Biochemist: The target is a bacterial D-tyrosyl-tRNA(Tyr) deacylase, and the design is an 83-residue minibinder.

Target: MVLLLQRVLESKIFVDGKIFSNTGKGLLIFVCFKNEDLKKDIDFERVVKKVLNFRVFEDENKKFNRSIEDVKGEIMLVSQFTLASRNFDGNRPSFDDSLRFEDAKILFEKLYIKFSEKIKTQKGSFGDYMEVHLVNDGPATFILEF

Starting design: GRVRSNRDRSSALAAAERDGDDQKIYLLYEVDGEEWVLEVTLDPDGRVRVRVYNLDADDAEPAAAEDLPDDFPGGTIVVIRDN

Structure prediction before any mutation:
């Protein structure tokens, strides 16, 4: 599992031109699943703990010494998955693509639930075309591989 | 181009796509009046590649995050692997 963390002052997800969800200060997180993630049990508790303890926010001396919990930040969780039908090759998506989509949706929802147990968390619309708008805090980008 | 202070904060757009079996995330942002793209690619084997483009450069060759262009306006890009 790969997480792309973007430090933000706010984020907004639009679907069909309407606001779907929004956050204030915190992290916008893109979730990318590897093929092996679809076949294995993921330690979601470990993933969440690592993100929440990650010191990516500046202290009084402008050093990265604060976690998202220290700054009382929020999380916007977005899956990297887009609708397969937008980039349709041939007449229809294959059966394997449909299974991967459903498995990734389940994993994404599990991750969302685990974050929500610990911190204020919003999410995008899995599988929909989303416009992701944000106000950068930095910018600062962090990539975590699990 | 216009320089933005920390208080003014640049607005940005993000996009995601699949390119074959690769997963891609793009962050498009403006710094110092120039548009930049941060491209993150995850291949099926779990390899992560980070590339940076200046969209206003005539001969923009992608740069790795480790080899950022001299005119890259700043910002923090960090790749961390969990062992």
């Amino acid at each position: 599992m790969v997480l792309l963390l973007q430090r933000v002052l706010e984020s907004k997800i639009f679907v069909d031109g309407k606001i779907f969800s929004n956050t204030g200060k915190g992290l916008l997180i893109f979730v990318c699943f590897k093929n092996e993630d679809l076949k294995k049990d993921i330690d979601f508790e470990r993933v969440v703990k690592k993100v929440l303890n990650f010191r990516v926010f500046e202290d009084e001396n402008k050093k990265f010494n604060r976690s998202i919990e220290d700054v009382k930040g929020e999380i916007m969780l977005v899956s990297q998955f887009t609708l397969a039908s937008r980039n349709f090759d041939g007449n229809r998506p294959s059966f394997d693509d449909s299974l991967r989509f459903e498995d990734a949706k389940i994993l994404f929802e599990k991750l969302y639930i685990k974050f929500s147990e610990k911190i204020k968390t919003q999410k995008g619309s899995f599988g929909d075309y989303m416009e992701v708008h944000l106000v950068n805090d930095g910018p600062a980008t962090f990539i975590l591989e699990f | 181009g216009r320089v933005r202070s920390n208080r003014d904060r640049s607005s940005a757009l993000a996009a995601a796509e699949r390119d074959g079996d690769d997963q891609k995330i793009y962050l498009l942002y403006e710094v110092d009046g120039e548009e930049w793209v941060l491209e993150v690619t995850l291949d099926p084997d779990g390899r992560v590649r980070v590339r940076v483009y200046n969209l206003d450069a005539d001969d923009a060759e992608p740069a790795a995050a480790e080899d950022l262009p001299d005119d890259f306006p700043g910002g923090t890009i960090v790749v961390i692997r969990d062992n």

How does the binder sit?

Structural biologist: It has no reliable placement on the target. All structures and binding effects here are inferred by computation, not observed.

Biochemist: The first round changes the binder's Glu17 to Thr and Val40 to Pro.

Structural biologist: The pair is predicted to be damaging, so the starting design remains the baseline. Neither version docks convincingly. Proline lacks a backbone NH and may disrupt strand 3.

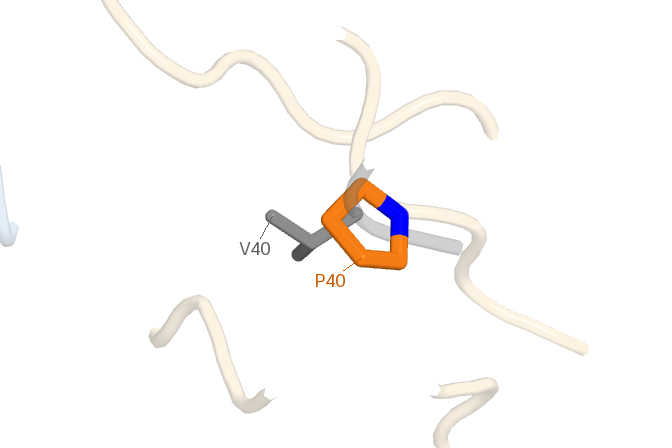
Val40 to Pro, with the old binder overlaid on the new pose and no target residue near enough to draw; close-ups show old side chains gray, new ones orange and target residues blue. Only one of the repeated predictions is pictured each time, with dashes for its possible hydrogen bonds; the description keeps to bonds found in a majority of the models.

Biochemist: What about Leu13 to Gln with Leu38 to Gln?

Structural biologist: These are predicted to be damaging. Strands 1 and 3 each trade a hydrocarbon side chain for a polar one, but without a dependable pose, contacts cannot explain the result.

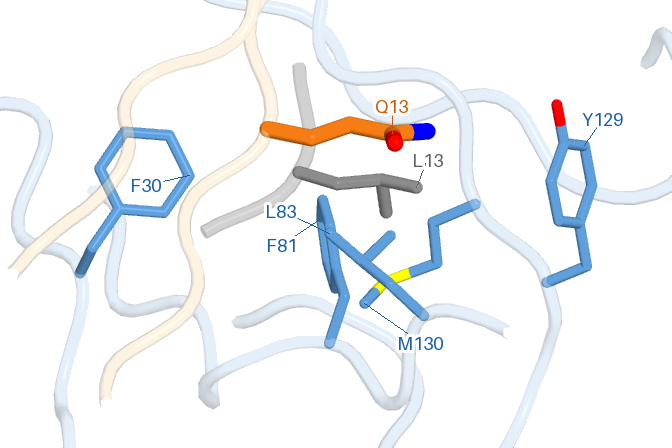
Leu13 to Gln, old binder overlaid on the new pose, near the target's Phe30, Phe81 and Leu83.

Biochemist: Leu42 to Arg, Val50 to Ile and Arg81 to Glu?

Structural biologist: The prediction is again damaging. The substitutions span strands 3 to 5, and placement stays too uncertain to blame any one.

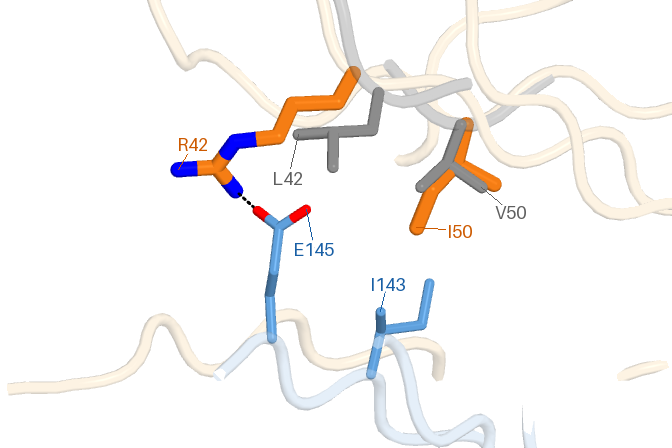
Leu42 to Arg and Val50 to Ile, old binder overlaid on the new pose, with the target's Ile143 and Glu145.

Biochemist: Gln23 to Tyr and Leu42 to Ile?

Structural biologist: They are predicted to be tolerated, leaving the baseline unchanged. A pose does emerge, with Tyr23 against the target's Gln80 and Ile42 against its Val2 and Cys32, but it brings no clear gain.

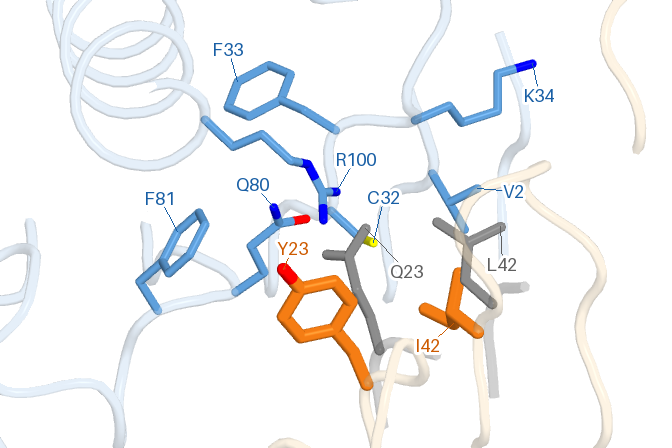
Gln23 to Tyr and Leu42 to Ile, with the target's Val2, Cys32 and Gln80.

Biochemist: Ala14 to Glu and Val78 to Ile?

Structural biologist: That combination is predicted to be damaging. Strand 1 gains a charge and strand 5 some bulk, with no settled interface to show why either matters.

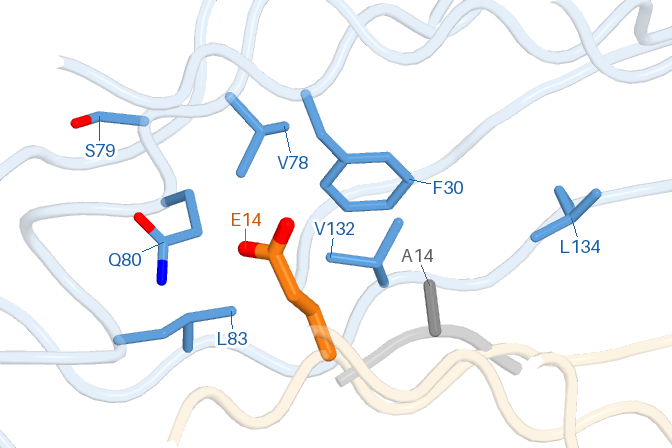
Ala14 to Glu, near the target's Phe30, Val132 and Leu134.

Biochemist: Val3 to Phe and Val78 to Glu?

Structural biologist: This pair is predicted to be advantageous and becomes the baseline. The binder now docks, with Glu78 in strand 5 forming backbone hydrogen bonds to the target's Thr141 and Ile143 and resting on its Phe142. Phe3, in a loop, makes no lasting contact. Backbone pairing needs no particular side chain, so the credit remains unassigned.

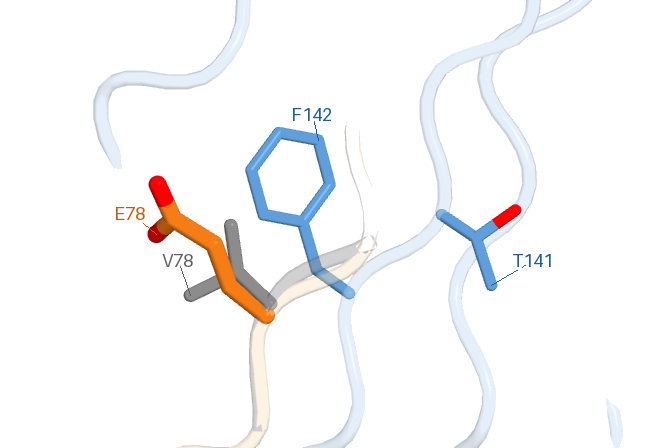
Val78 to Glu, beside the target's Thr141 and Phe142.

Biochemist: Ser10 to His, Arg18 to Trp and Asp82 to Trp?

Structural biologist: These are predicted to be tolerated, and are not kept. His10 loses the backbone bond to the target's Asn136. Position 18 trades a salt bridge with the target's Asp97, and possible repulsion from its Arg100, for packing on its Phe81, Phe88 and Arg92. Trp82 gives up salt bridges to the target's Arg46 and Lys50 but packs against its Lys50 and Phe54. Gains and losses may cancel.

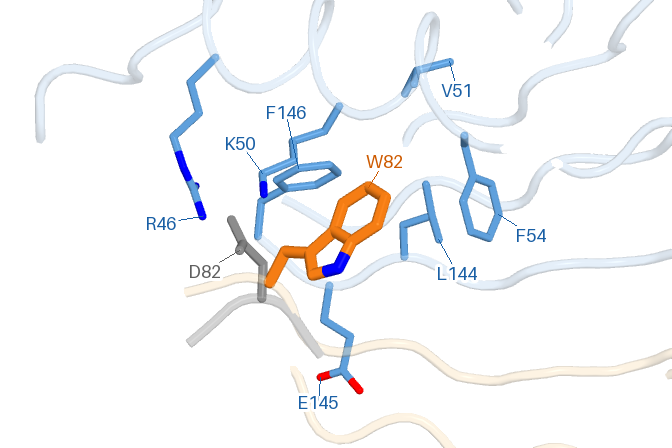
Asp82 to Trp, among the target's Arg46, Lys50, Phe54 and Phe146.

Biochemist: Leu13 to Phe and Leu27 to Arg?

Structural biologist: Together they are predicted to be severely damaging. Leu13 lies against the target's His133 and Leu27 against its Gln6 and Phe30, and the variant no longer docks reliably. Extra bulk or buried charge could be responsible.

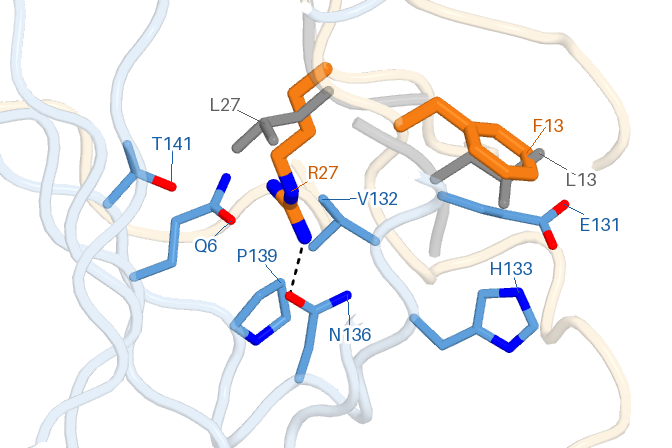
Leu13 to Phe and Leu27 to Arg, with the target's Gln6, His133 and Asn136.

Biochemist: Arg2 to Ala, Ile25 to Lys and Glu78 to Asn?

Structural biologist: The set is predicted to be highly damaging. The pose dissolves, including position 78's pairing. Arg2 has no steady partner, whereas Ile25 in strand 2 covers the target's Leu4, Phe30, Cys32 and Gln80. Lysine on that largely hydrophobic patch is my main suspect.

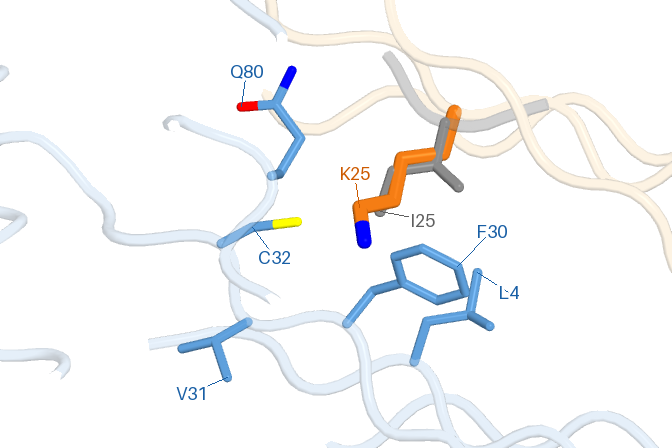
Ile25 to Lys, variant overlaid on the earlier pose, with the target's Leu4, Phe30 and Cys32.

Biochemist: Val48 to Lys and Ile80 to Phe?

Structural biologist: These are predicted to be very damaging. Val48 in strand 4 touches the target's Val2, Ile143 and Glu145, while Ile80 nestles against its Phe54 and Leu144 and pairs with its backbone. The docking is lost, perhaps because both sites prefer compact aliphatic groups.

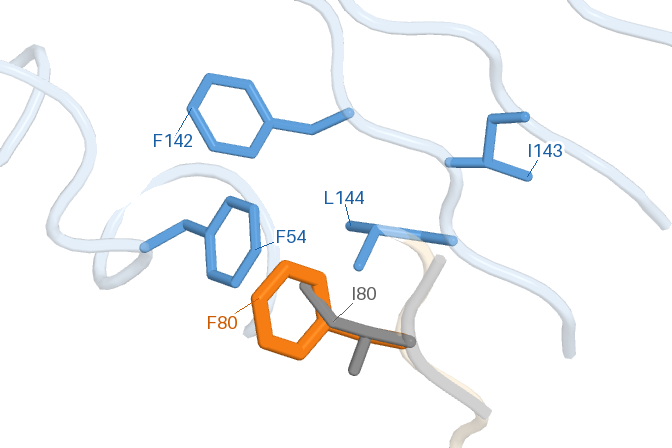
Ile80 to Phe, near the target's Phe54 and Leu144.

Biochemist: Ile77 to Gln and Ile80 to Trp?

Structural biologist: The predicted effect is damaging, and no stable placement survives. Ile77 only grazes the target's Thr141, so a large ring crowding position 80 seems the likelier cause.

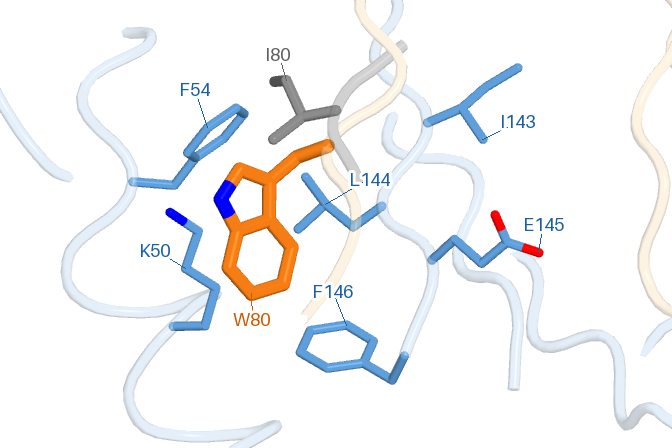
Ile80 to Trp, with the target's Lys50, Phe54 and Leu144.

Biochemist: Lys24 to Leu, Leu27 to Lys and Asp82 to Tyr?

Structural biologist: They are predicted to be severely damaging. The pose goes, along with Lys24's backbone bond to the target's Gln80 and Asp82's salt bridges. Since a set containing Trp82 is tolerated, suspicion falls more on another positive charge at 27.

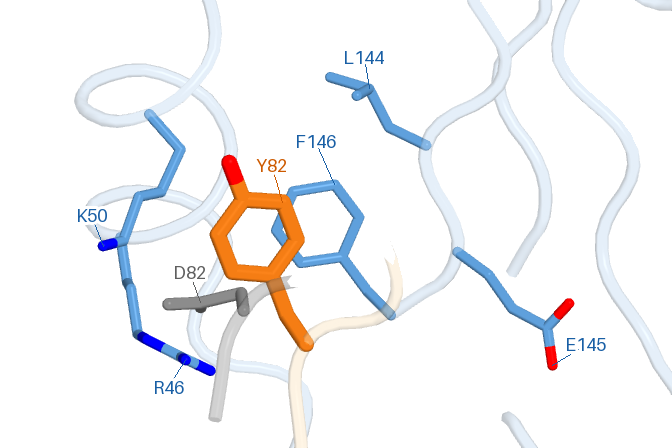
Asp82 to Tyr, near the target's Arg46, Lys50 and Phe146.

Biochemist: Leu27 to Tyr, Val48 to Arg and Val79 to Ile?

Structural biologist: This trio is predicted to be highly damaging. All three enlarge packed side chains, including Val79 on the target's Ile143, and the binder loses its footing. Crowding is plausible.

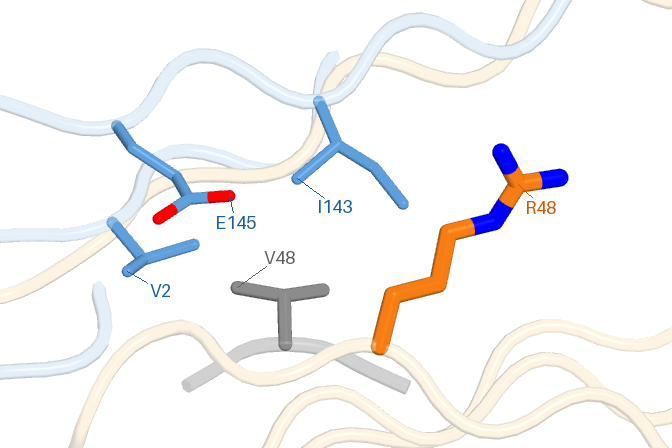
Val48 to Arg, variant overlaid on the earlier pose, with the target's Val2, Ile143 and Glu145.

Biochemist: Ser10 to Val, Leu13 to Thr and Ala16 to Leu?

Structural biologist: These strand 1 substitutions are predicted to be strongly advantageous, giving a new baseline. Val10 keeps the backbone pairing with the target's Asn136 and adds packing on its Pro139, while Thr13 stays on its His133. Leu16 retains the target's Gln80 and reaches its Phe30 instead of its Leu83. Valine and threonine favor strands, and leucine adds hydrophobic cover, which may outweigh packing lost at the binder's Tyr29 and Thr76.

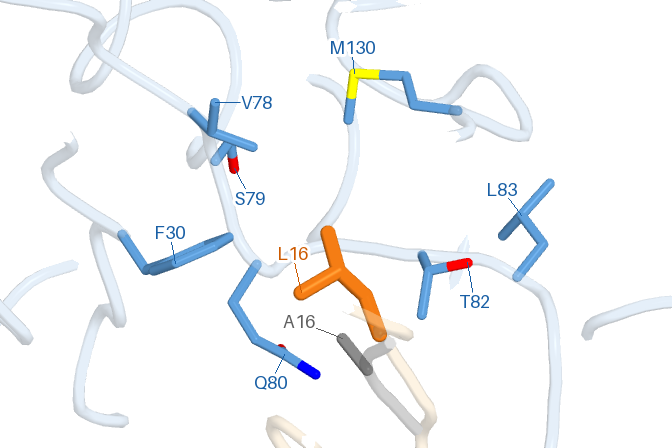
Ala16 to Leu, with the target's Phe30, Gln80 and Leu83.

Biochemist: Ile25 to Leu and Tyr29 to Phe?

Structural biologist: Though conservative, they are predicted to be very damaging. Ile25 sits on the target's Leu4, Phe30 and Gln80, Tyr29 brushes its Gln6, Asn136 and Thr141, and the variant has no trustworthy pose. Isoleucine's branching or tyrosine's hydroxyl may matter.

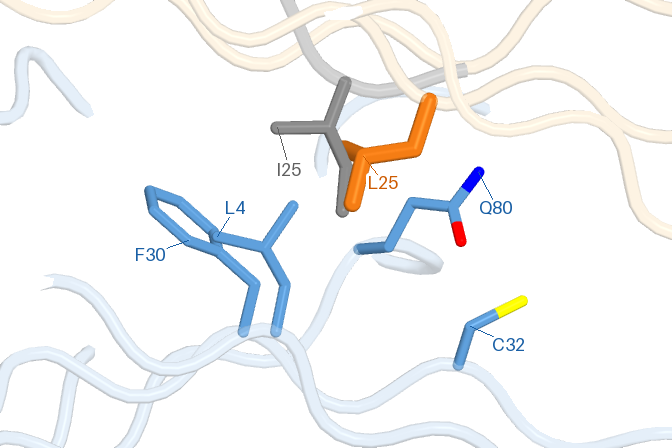
Ile25 to Leu, beside the target's Leu4, Phe30 and Gln80.

Biochemist: Arg18 to Leu and Glu78 to Asp?

Structural biologist: The prediction is strongly damaging. Asp78 keeps glutamate's contacts, but Leu18 loses the backbone bond to the target's Ser85 and the salt bridge to its Asp97. Val10 also loses a hydrogen bond. Position 18 may suffer because leucine, unlike tryptophan earlier, finds almost no replacement packing.

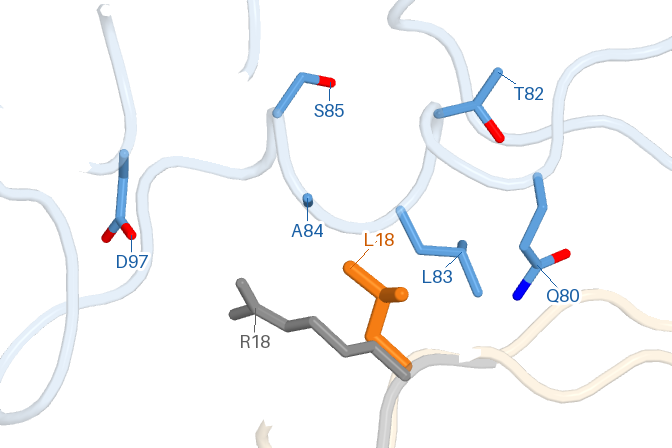
Arg18 to Leu, near the target's Gln80, Ser85 and Asp97.

Biochemist: Arg2 to Asp, Arg18 to Gln and Leu27 to Met?

Structural biologist: These are predicted to be damaging. Asp2 skims the target's Lys62, and Met27 preserves leucine's contacts. Gln18 keeps the bond to the target's Ser85 but not the bridge to its Asp97, and the binder's Asp21 loses its bridge to the target's Arg100. Weaker charge pairing is a possible explanation.

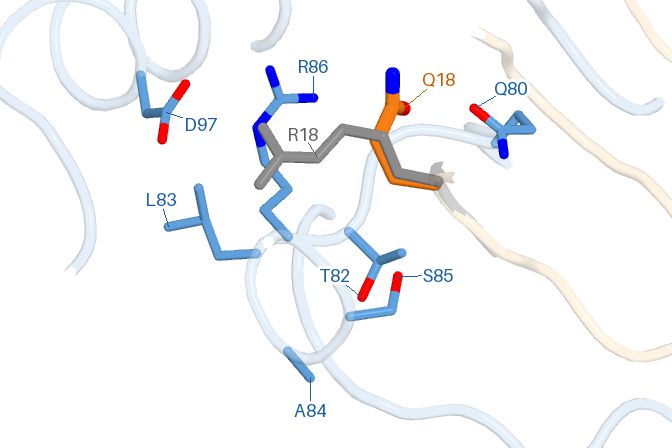
Arg18 to Gln, with the target's Ser85, Arg86 and Asp97.

Biochemist: Arg9 to Pro and Thr76 to Asp?

Structural biologist: The pair is predicted to be advantageous and is carried forward. Both lie in loops. Pro9 keeps the target's Leu9 but releases its Val135, and Asp76 keeps backbone bonding to its Thr141 but not its Pro139. The binder's Tyr29 gains a hydrogen bond to the target's Asn136, while Val10 loses one. Contacts alone hardly explain the gain; proline may stiffen the approach to strand 1.

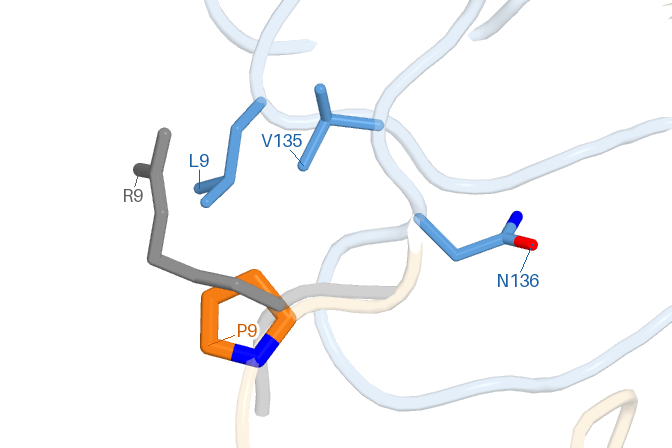
Arg9 to Pro, beside the target's Leu9, Val135 and Asn136.

Biochemist: Which design is best overall?

Structural biologist: That last one, with a confident interface and a large predicted improvement over the start. It carries Phe3, Pro9, Val10, Thr13, Leu16, Asp76 and Glu78.

Final design: GRFRSNRDPVSATAALERDGDDQKIYLLYEVDGEEWVLEVTLDPDGRVRVRVYNLDADDAEPAAAEDLPDDFPGGDIEVIRDN

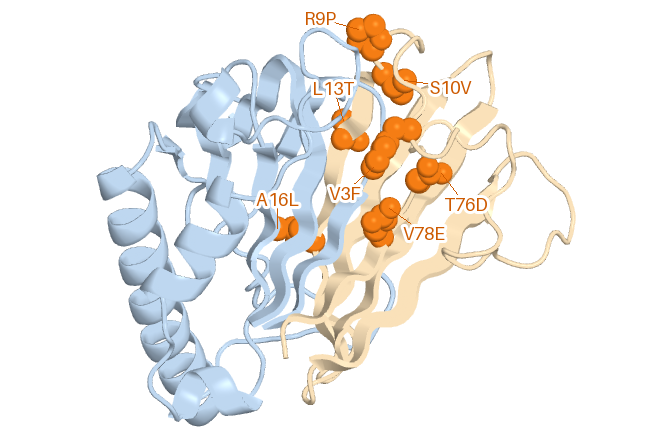
The whole final complex, target pale blue and binder pale orange, with side chains that differ from the start as orange spheres.

Biochemist: What does this target want from a binder?

Structural biologist: The predictions favor backbone pairing along two edges. Binder positions 10, 12 and 14 pair with the target's Asn136, Leu134 and Val132, and positions 76, 78, 80 and 82 with its Thr141, Ile143 and Glu145.

Between them, they favor aliphatic side chains: Leu16 and Ile25 on the target's Phe30, Val40 on its Leu4, Leu42 and Val48 on its Val2, and Ile80 on its Phe54 and Leu144. The binder's Phe3 ends up against the target's Phe64 and Phe142. Around the rim, the binder's Glu17, Asp21, Arg81 and Asp82 meet opposite charges at the target's Arg86, Arg100, Glu145 and Arg46, respectively.

Because substitutions come in groups, the cautions are tentative. The predictions disfavor positive charge at binder positions 25, 27 and 48, aromatic rings at 80, and leucine or glutamine at 18, and they favor keeping Ile25 and Tyr29 as they are.